# Minibinder edits against a DUF503 domain-containing protein

The binder covered an exposed β-strand of a DUF503 domain-containing protein from Synergistota, along with part of a nearby helix. This surface offered backbone groups for strand pairing, aromatic side chains to pack against, and a mix of charges.

Target sequence: MSRDNVPAPCSGLLFVALEITCSRSMKDRRQVVRSLLDRIRRRWNVSAMDIGPDGSWSEVFLAVSAAASGVSMAEERLHAVYSFLVEEEETGEYAIQYHWREVARYDDISHAKDKQTDTKRNFTDAGKPHQE

Starting binder sequence: NSPDVVVFKKKLPDGRRRTLGIPESALLSEDKAPKRLKILLKFVDNPREYQKFNELIRTYRNAKDPEVREKIKKQIKETYEKAKEIAKEKGYLQ

Folding the sequences together gives this model.
């Protein structure tokens, strides 16, 4: 009873597709990407990863995630990362091709007991011969 | 030129919020639209338009006749305008 107010965690995922403008090798790609990821990780409390594709010298997909206590916090932090990428695009090392973002609040964690109770009641009602 | 990004936003039934931003020039480009319009059509969740566009691209992907290329450009534009109409109807685009 006294623990019914479990806080619901939030998460955000930012996906950014880049093209490295003057890449002629995997080394050129790695240098641009490593610089971006290091600066993102240093400045914001986020996870940031190069997720491929493998074998391309110029295509980069970045994934950036944030854990947060509210949807606004997740949105603001990921927007700041995206804005950094837009500003750095002006140096001409890459071009943003598109971006995608999702933010979620996980209310189910704070209400897991209620869902289990509903499931038990359904099974109990379905199995009882009192079918009223 | 840039920045011509069009932004689409939606809220899923389970409460998740999604945002998609794509340059409009890429959505209208012969060489970029095959990938970019597929992404948009998936986002607006219209399987019929998605399938029609995939069939269009597969049928004409190697066409070199200038007249066929112009027809493809017009069909790409029509598909994008349809995707925007769907997005507005669903409240994903302002």
């Amino acid at each position: 009873m006294s623990r019914d107010n479990v806080p619901a965690p939030c998460s955000g995922l930012l996906f950014v597709a880049l093209e490295i403008t003057c890449s002629r090798s995997m080394k050129d790609r790695r240098q641009v990407v490593r610089s971006l990821l290091d600066r993102i990780r240093r400045r914001w409390n986020v996870s940031a990863m190069d997720i491929g594709p493998d074998g391309s010298w110029s295509e980069v997909f970045l994934a950036v995630s944030a854990a947060a206590s509210g949807v606004s916090m997740a949105e603001e932090r990921l927007h700041a990362v995206y804005s950094f990428l837009v500003e750095e695009e002006e140096t001409g090392e890459y071009a943003i091709q598109y971006h995608w973002r999702e933010v979620a609040r996980y209310d189910d964690i704070s209400h897991a007991k209620d869902k289990q109770t509903d499931t038990k009641r359904n099974f109990t009602d379905a199995g009882k011969p009192h079918q009223e | 030129n840039s920045p011509d990004v069009v932004v689409f936003k939606k809220k899923l039934p389970d409460g998740r919020r999604r945002t998609l931003g794509i340059p409009e020039s890429a959505l209208l480009s012969e060489d970029k639209a095959p990938k970019r319009l597929k992404i948009l059509l998936k986002f607006v969740d219209n399987p019929r338009e998605y399938q029609k566009f995939n069939e269009l691209i597969r049928t004409y992907r190697n066409a070199k006749d200038p007249e066929v290329r112009e027809k493809i450009k017009k069909q790409i534009k029509e598909t994008y305008e349809k995707a925007k109409e769907i997005a507005k109807e669903k409240g994903y685009l302002q």

In the starting model, the binder's second strand paired with the target strand through backbone hydrogen bonds from binder R17, T19 and G21 to target V103, R101 and H99, respectively. Binder R16 and R18 formed salt bridges with target E102, while binder I22, R36 and I39 gathered around target Y98.

All structures and effects described here were computed by comparing predicted complexes, and none was measured. Each variant was judged against the parent sequence, meaning the best design up to that point, and every edit refers to a binder position.

1. L20->Y caused a large decrease in predicted affinity. The leucine, in the binder's pairing strand, had only grazed target Y98, H99 and W100, yet with tyrosine the complex could not be modelled with confidence. A bulky polar ring may have fitted poorly here, though no reliable contacts were available to confirm it.

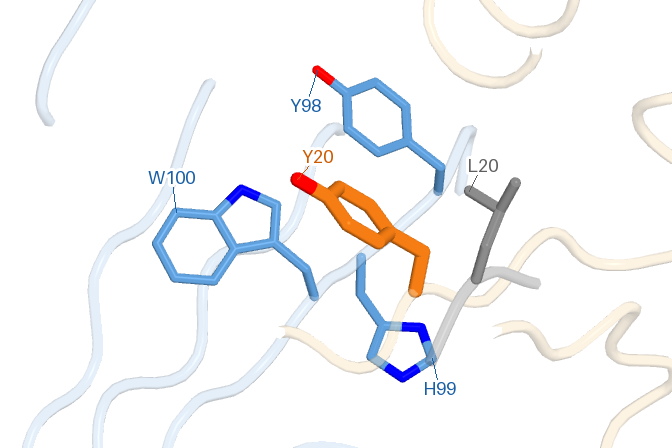
L20->Y beside target Y98, H99 and W100, with the old side chain in gray, the new one in orange and target residues in blue. Throughout, dashed lines are the polar contacts of just the one model drawn; the text follows the consensus of the predictions, so the two can differ.

2. R17->Y was predicted to bind far worse. Tyrosine preserved the backbone hydrogen bond to target V103 but lost the arginine's packing against V71 on the target helix, and binder R36 also came away from target Y98. A rigid ring probably could not follow the path of the long, flexible arginine.

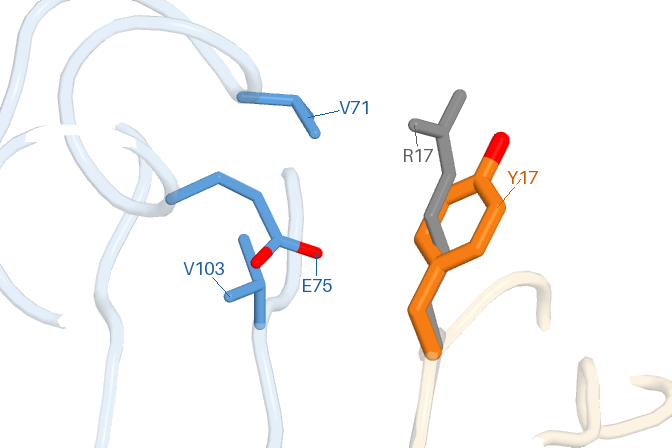
R17->Y shown with target V71, E75 and V103.

3. With L20->M, predicted affinity fell sharply. Methionine packed against target W100 more clearly than leucine had, and binder P23 gained a contact with target Q97, so the contacts did not explain the loss. The branched shape of leucine may have helped seat the strand.

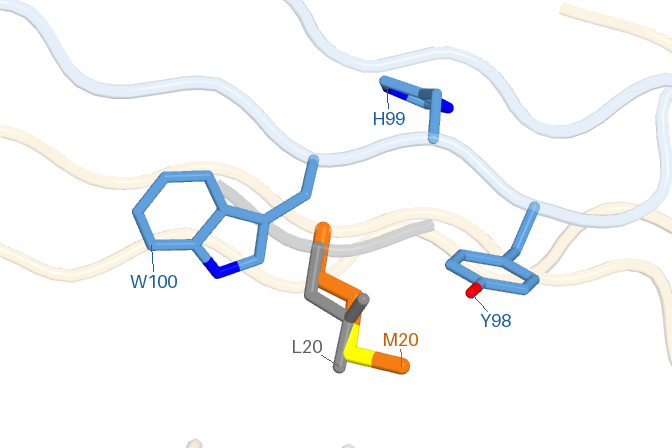
L20->M alongside target Y98, H99 and W100.

4. T19->E increased predicted affinity. Threonine had paired with the backbone of target R101 and packed against that residue. Glutamate did both while adding a salt bridge to R101 and a hydrogen bond to target H99, and binder R17 gained a salt bridge to target E75. The longer, acidic side chain appeared to suit this basic stretch of the target strand. This variant became the parent sequence.

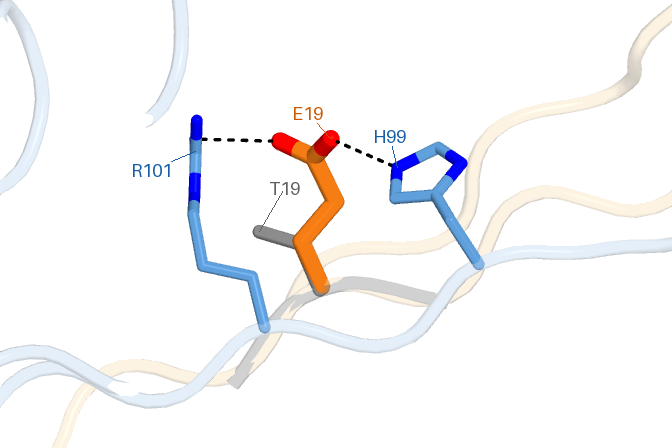
T19->E facing target H99 and R101.

5. L20->Q was predicted to bind much worse. In the new parent sequence the leucine rested against target W100, whereas glutamine left the binder without a dependable placement. Aromatic, unbranched hydrophobic and polar replacements had now all fared badly, suggesting that both the shape and the nonpolar character of leucine mattered.

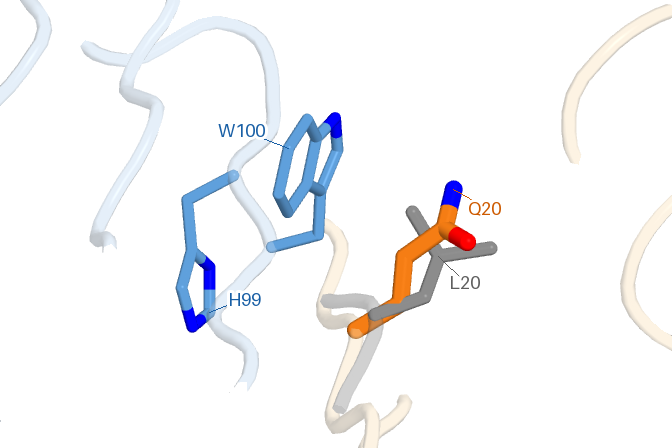
L20->Q next to target H99 and W100.

6. L12->T raised predicted affinity. Neither residue, on the binder's first strand, made a lasting contact with the target. Threonine favors β-structure and might have steadied the binder's own sheet, but the interface offered no explanation. The edit was carried forward with E19.

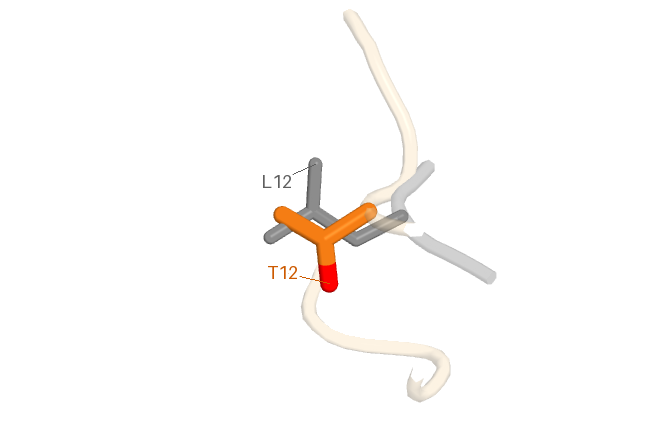
L12->T, with no target residue near enough to be drawn.

7. R16->D brought a steep drop in predicted affinity. At the start of the pairing strand, arginine had packed against target E102 and A104 and formed a salt bridge with E102. Aspartate held only the A104 contact and put a negative charge close to E102, probably turning an attraction into a repulsion.

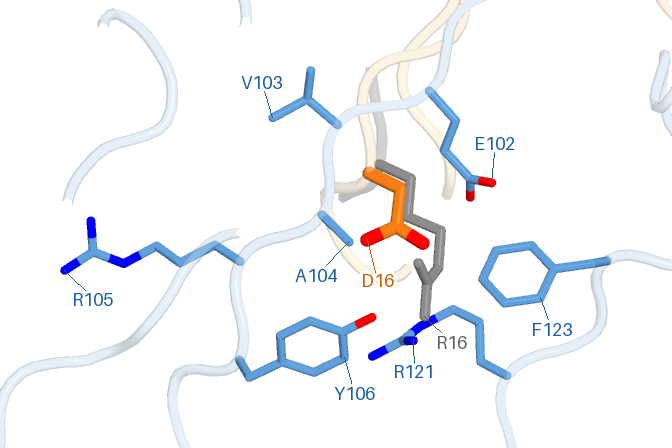
R16->D near target E102, V103 and A104 and the residues around them.

8. R17->K + E19->S + R36->P was predicted to bind far worse. Both strand positions retained their backbone hydrogen bonds, but lysine lost the contacts with target V71 and E75, and serine lost the side-chain interactions with target H99 and R101. Proline, in the binder's second helix, still touched target Y98 but gave up the hydrogen bond to target Q97. Binder I22 also lost its packing on Y98. The decrease could not be assigned to one edit, but strand pairing alone appeared insufficient.

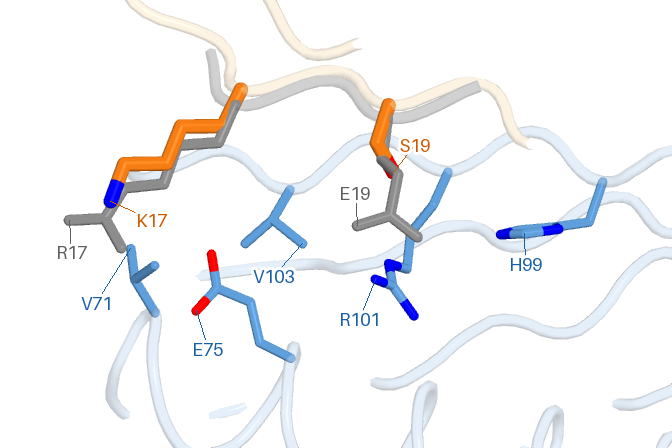
R17->K + E19->S with target V71, E75, H99, R101 and V103.

9. After R17->E, predicted affinity decreased. The backbone bond to target V103 survived, while the packing on target V71 and the salt bridge to target E75 disappeared. Glutamate was poorly matched to an acidic neighbor, yet the decrease was less severe than the earlier one with tyrosine, so charge was probably only part of what this position required.

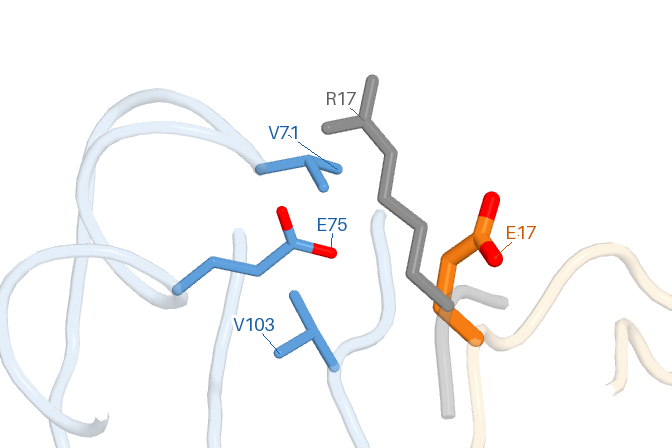
R17->E opposite target V71, E75 and V103.

10. G21->A greatly lowered predicted affinity. Alanine maintained the backbone hydrogen bond with target H99 and added packing against that residue. The extra contact brought no net benefit, perhaps because even a methyl group crowded the paired strands or restricted a backbone shape that glycine allowed.

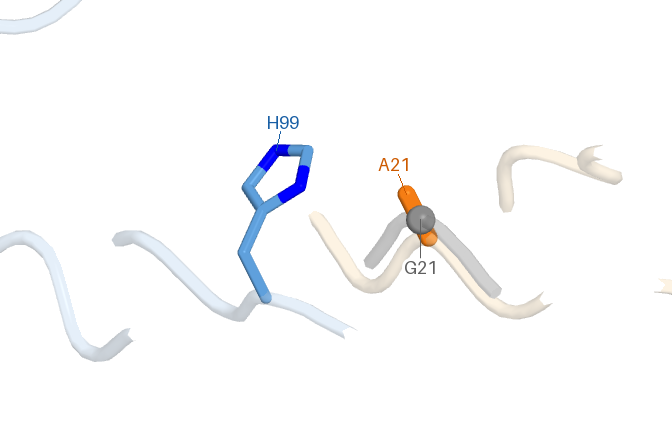
G21->A beside target H99.

11. N1->A + R16->I + F43->L was predicted to bind much worse, and its placement was uncertain. In the parent sequence, the terminal N1 had brushed target Y82 and V86, R16 had formed a salt bridge with target E102, and F43 in the second helix had packed on target W100. Losing the charge or the aromatic ring could have contributed, but the effects were not separable.

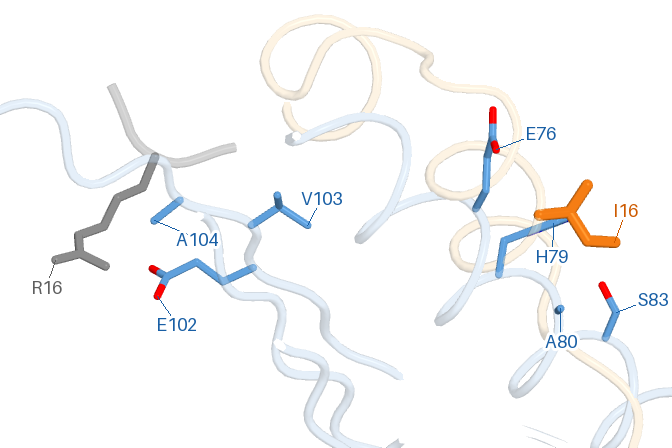
R16->I near target E102, V103 and A104, with the variant overlaid on the parent sequence's pose.

12. F43->Y reduced predicted affinity. Both rings packed against target W100, so no lost contact accounted for the result. The added hydroxyl may have been awkward to accommodate in a nonpolar contact.

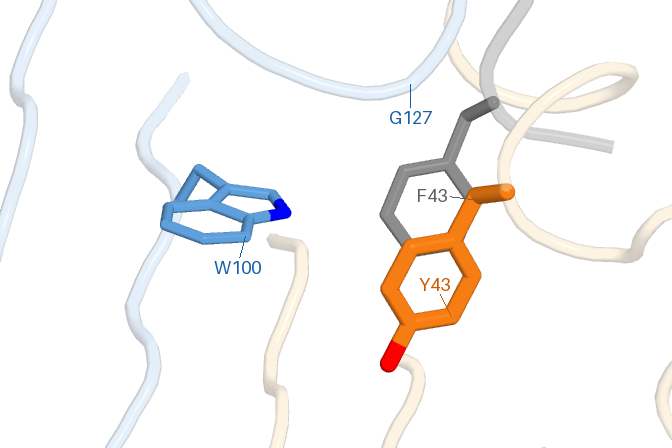
F43->Y with target W100 and G127.

13. For R16->F + R17->Y + G21->A, the predicted decrease in affinity was large. No reliable complex emerged. The edits removed the arginines that had bridged to target E102 and E75 and added a side chain opposite target H99. Two of them had already been very unfavorable alone, so this revealed little about phenylalanine at position 16.

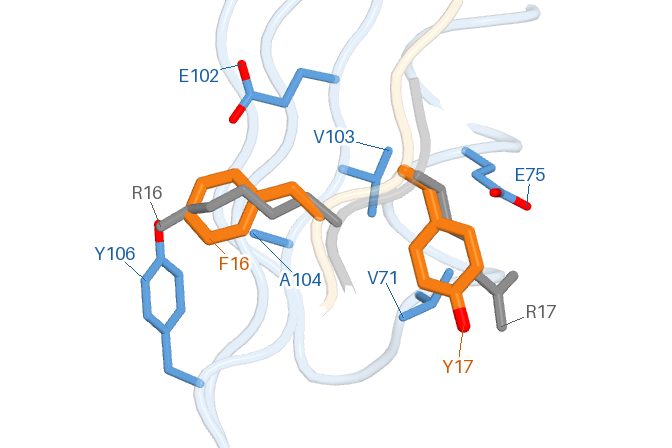
R16->F + R17->Y among target V71, E75, E102, V103, A104 and Y106.

14. A26->L + R36->Q + K42->L was predicted to bind better. In the binder's first helix, leucine 26 reached target Q97, where alanine had made no stable contact. Glutamine 36 formed a hydrogen bond to the Q97 backbone, replacing the arginine's bond to that residue and its packing on target Y98. Position 42, in the second helix, had no persistent target contact before or after. Elsewhere, binder K32 gained a salt bridge to the target's own E19. A better fit around Q97 was a plausible cause, although no single edit could be credited. All three joined the parent sequence.

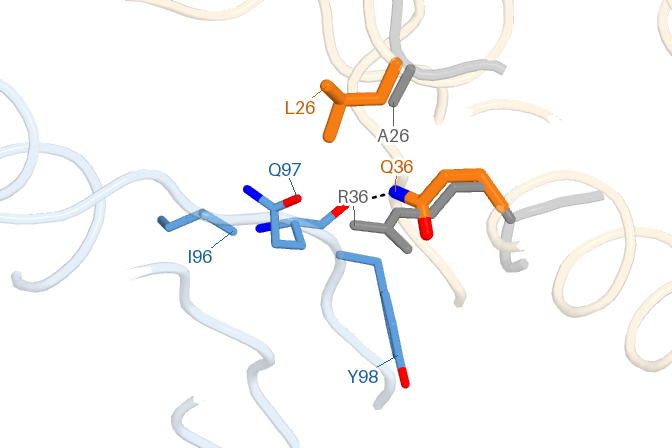
A26->L + R36->Q around target I96, Q97 and Y98.

15. N1->V + D14->L + K32->A decreased predicted affinity. Alanine 32 gave up the salt bridge to target E19. The binder's terminal residue skimmed target E90 instead of V86, while loop position 14 remained without a steady partner. The binder also shifted, and its F43 lost contact with target W100. The missing salt bridge may have mattered, but it was not tested alone.

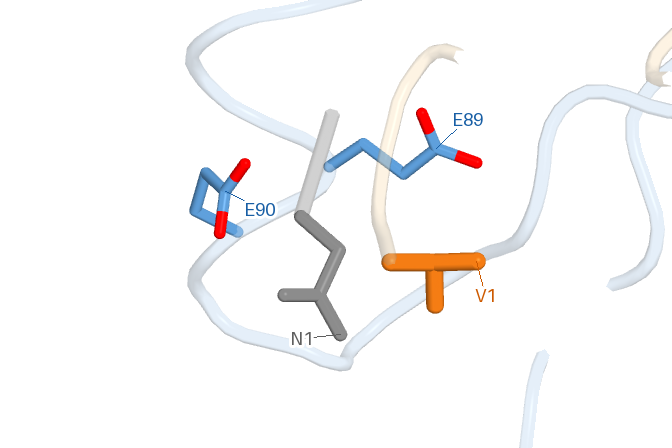
N1->V near target E89 and E90.

16. D14->E + Q36->H + F43->I was predicted to bind far worse. Previously, Q36 had bonded to the backbone of target Q97 and F43 had lain against target W100, while D14 had no consistent contact. The two helix edits were therefore the likelier causes, but the modelled placement was too uncertain to show this.

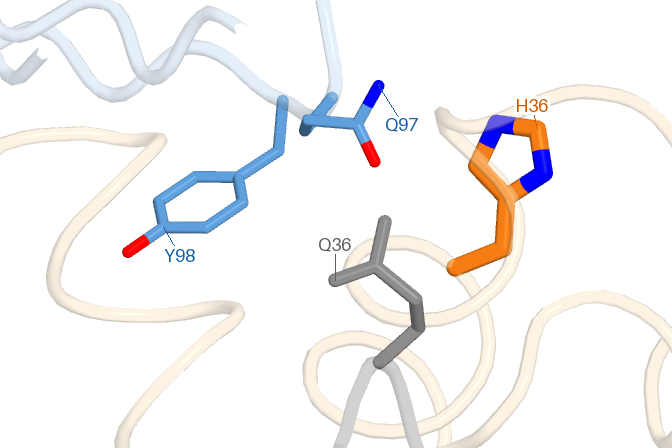
Q36->H by target Q97 and Y98, with the variant superimposed on the parent sequence's pose.

17. P23->S led to a large fall in predicted affinity. At the end of the pairing strand, proline had lightly touched target I96, Q97 and Y98, and serine grazed only Q97. New contacts from binder S2 to target E89 and from binder I39 to target W100 did not compensate. Proline may have mattered more for holding the backbone in shape than for its slight contacts.

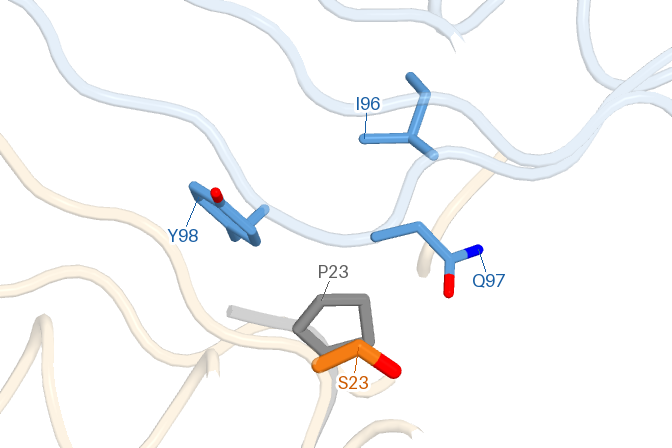
P23->S alongside target I96, Q97 and Y98.

18. With P3->N + R16->V + E19->H, the binder was predicted to bind much worse and could not be confidently positioned. P3 lay in a loop without regular target contact, but the other edits removed the charged side chains that had paired with target E102 and R101. That loss was a plausible explanation, consistent with the other variants that replaced R16 or E19.

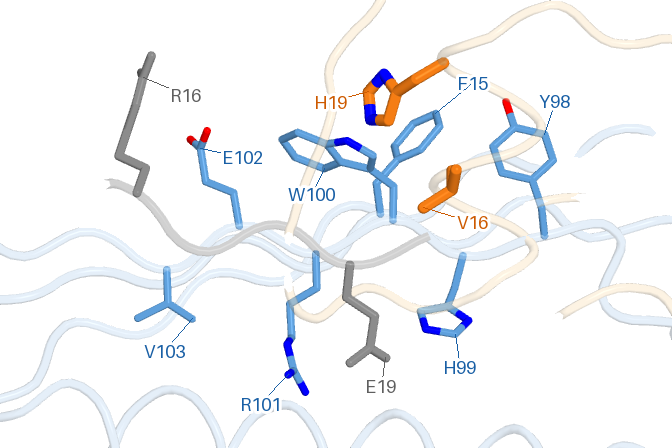
R16->V + E19->H along target Y98 to V103, with the variant laid over the parent sequence's pose.

19. L26->N left predicted affinity essentially unchanged. Asparagine exchanged the leucine's packing on target Q97 for a hydrogen bond to its backbone. Binder Q36 lost its own bond to that backbone and packed on target Y98, binder K32 bonded to Q97, and binder F43 lost contact with target W100. These gains and losses apparently balanced, and leucine was retained.

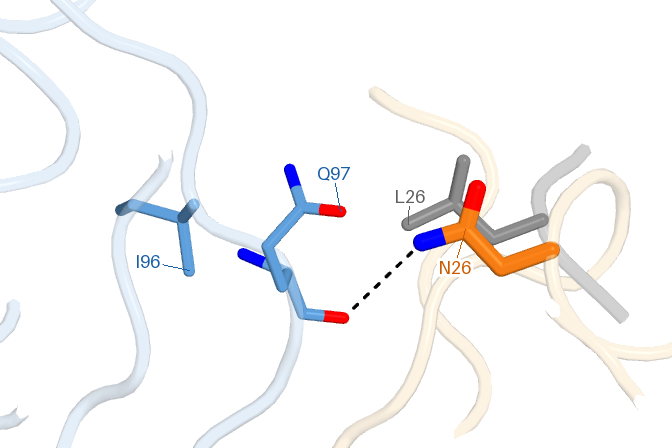
L26->N next to target I96 and Q97.

The best design overall was variant 14, carrying L12->T + T19->E + A26->L + R36->Q + K42->L. It was predicted to bind far better than the starting binder, with a confidently modelled interface that also included a salt bridge from binder K35 to target E59.

Final binder sequence: NSPDVVVFKKKTPDGRRRELGIPESLLLSEDKAPKQLKILLLFVDNPREYQKFNELIRTYRNAKDPEVREKIKKQIKETYEKAKEIAKEKGYLQ

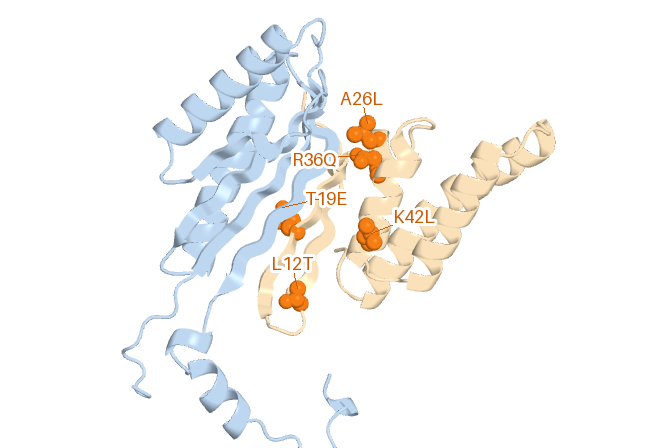
The final complex, with the target in pale blue, the binder in pale orange and side chains that differ from the start as orange spheres.

The predictions favored a binder strand paired with target H99, R101 and V103, with charges matched along its length. That meant arginine at binder position 16 for target E102, arginine at 17 for target V71 and E75, and glutamate at 19 for target H99 and R101. Binder R18 also engaged target W100 and E102, but was never varied. The same strand did best with leucine at 20, glycine at 21 and proline at 23.

Beyond the strand, the favored design placed binder F43 against target W100, binder I22 and I39 against target Y98, and binder K32 and K35 opposite target E19 and E59. Around target Q97, it used glutamine at binder position 36, while 26 accepted either leucine or asparagine. The predictions argued against acidic residues at binder 16 or 17, tyrosine at 17 or 43, and replacing L20, G21 or P23, even when the replacement added a contact.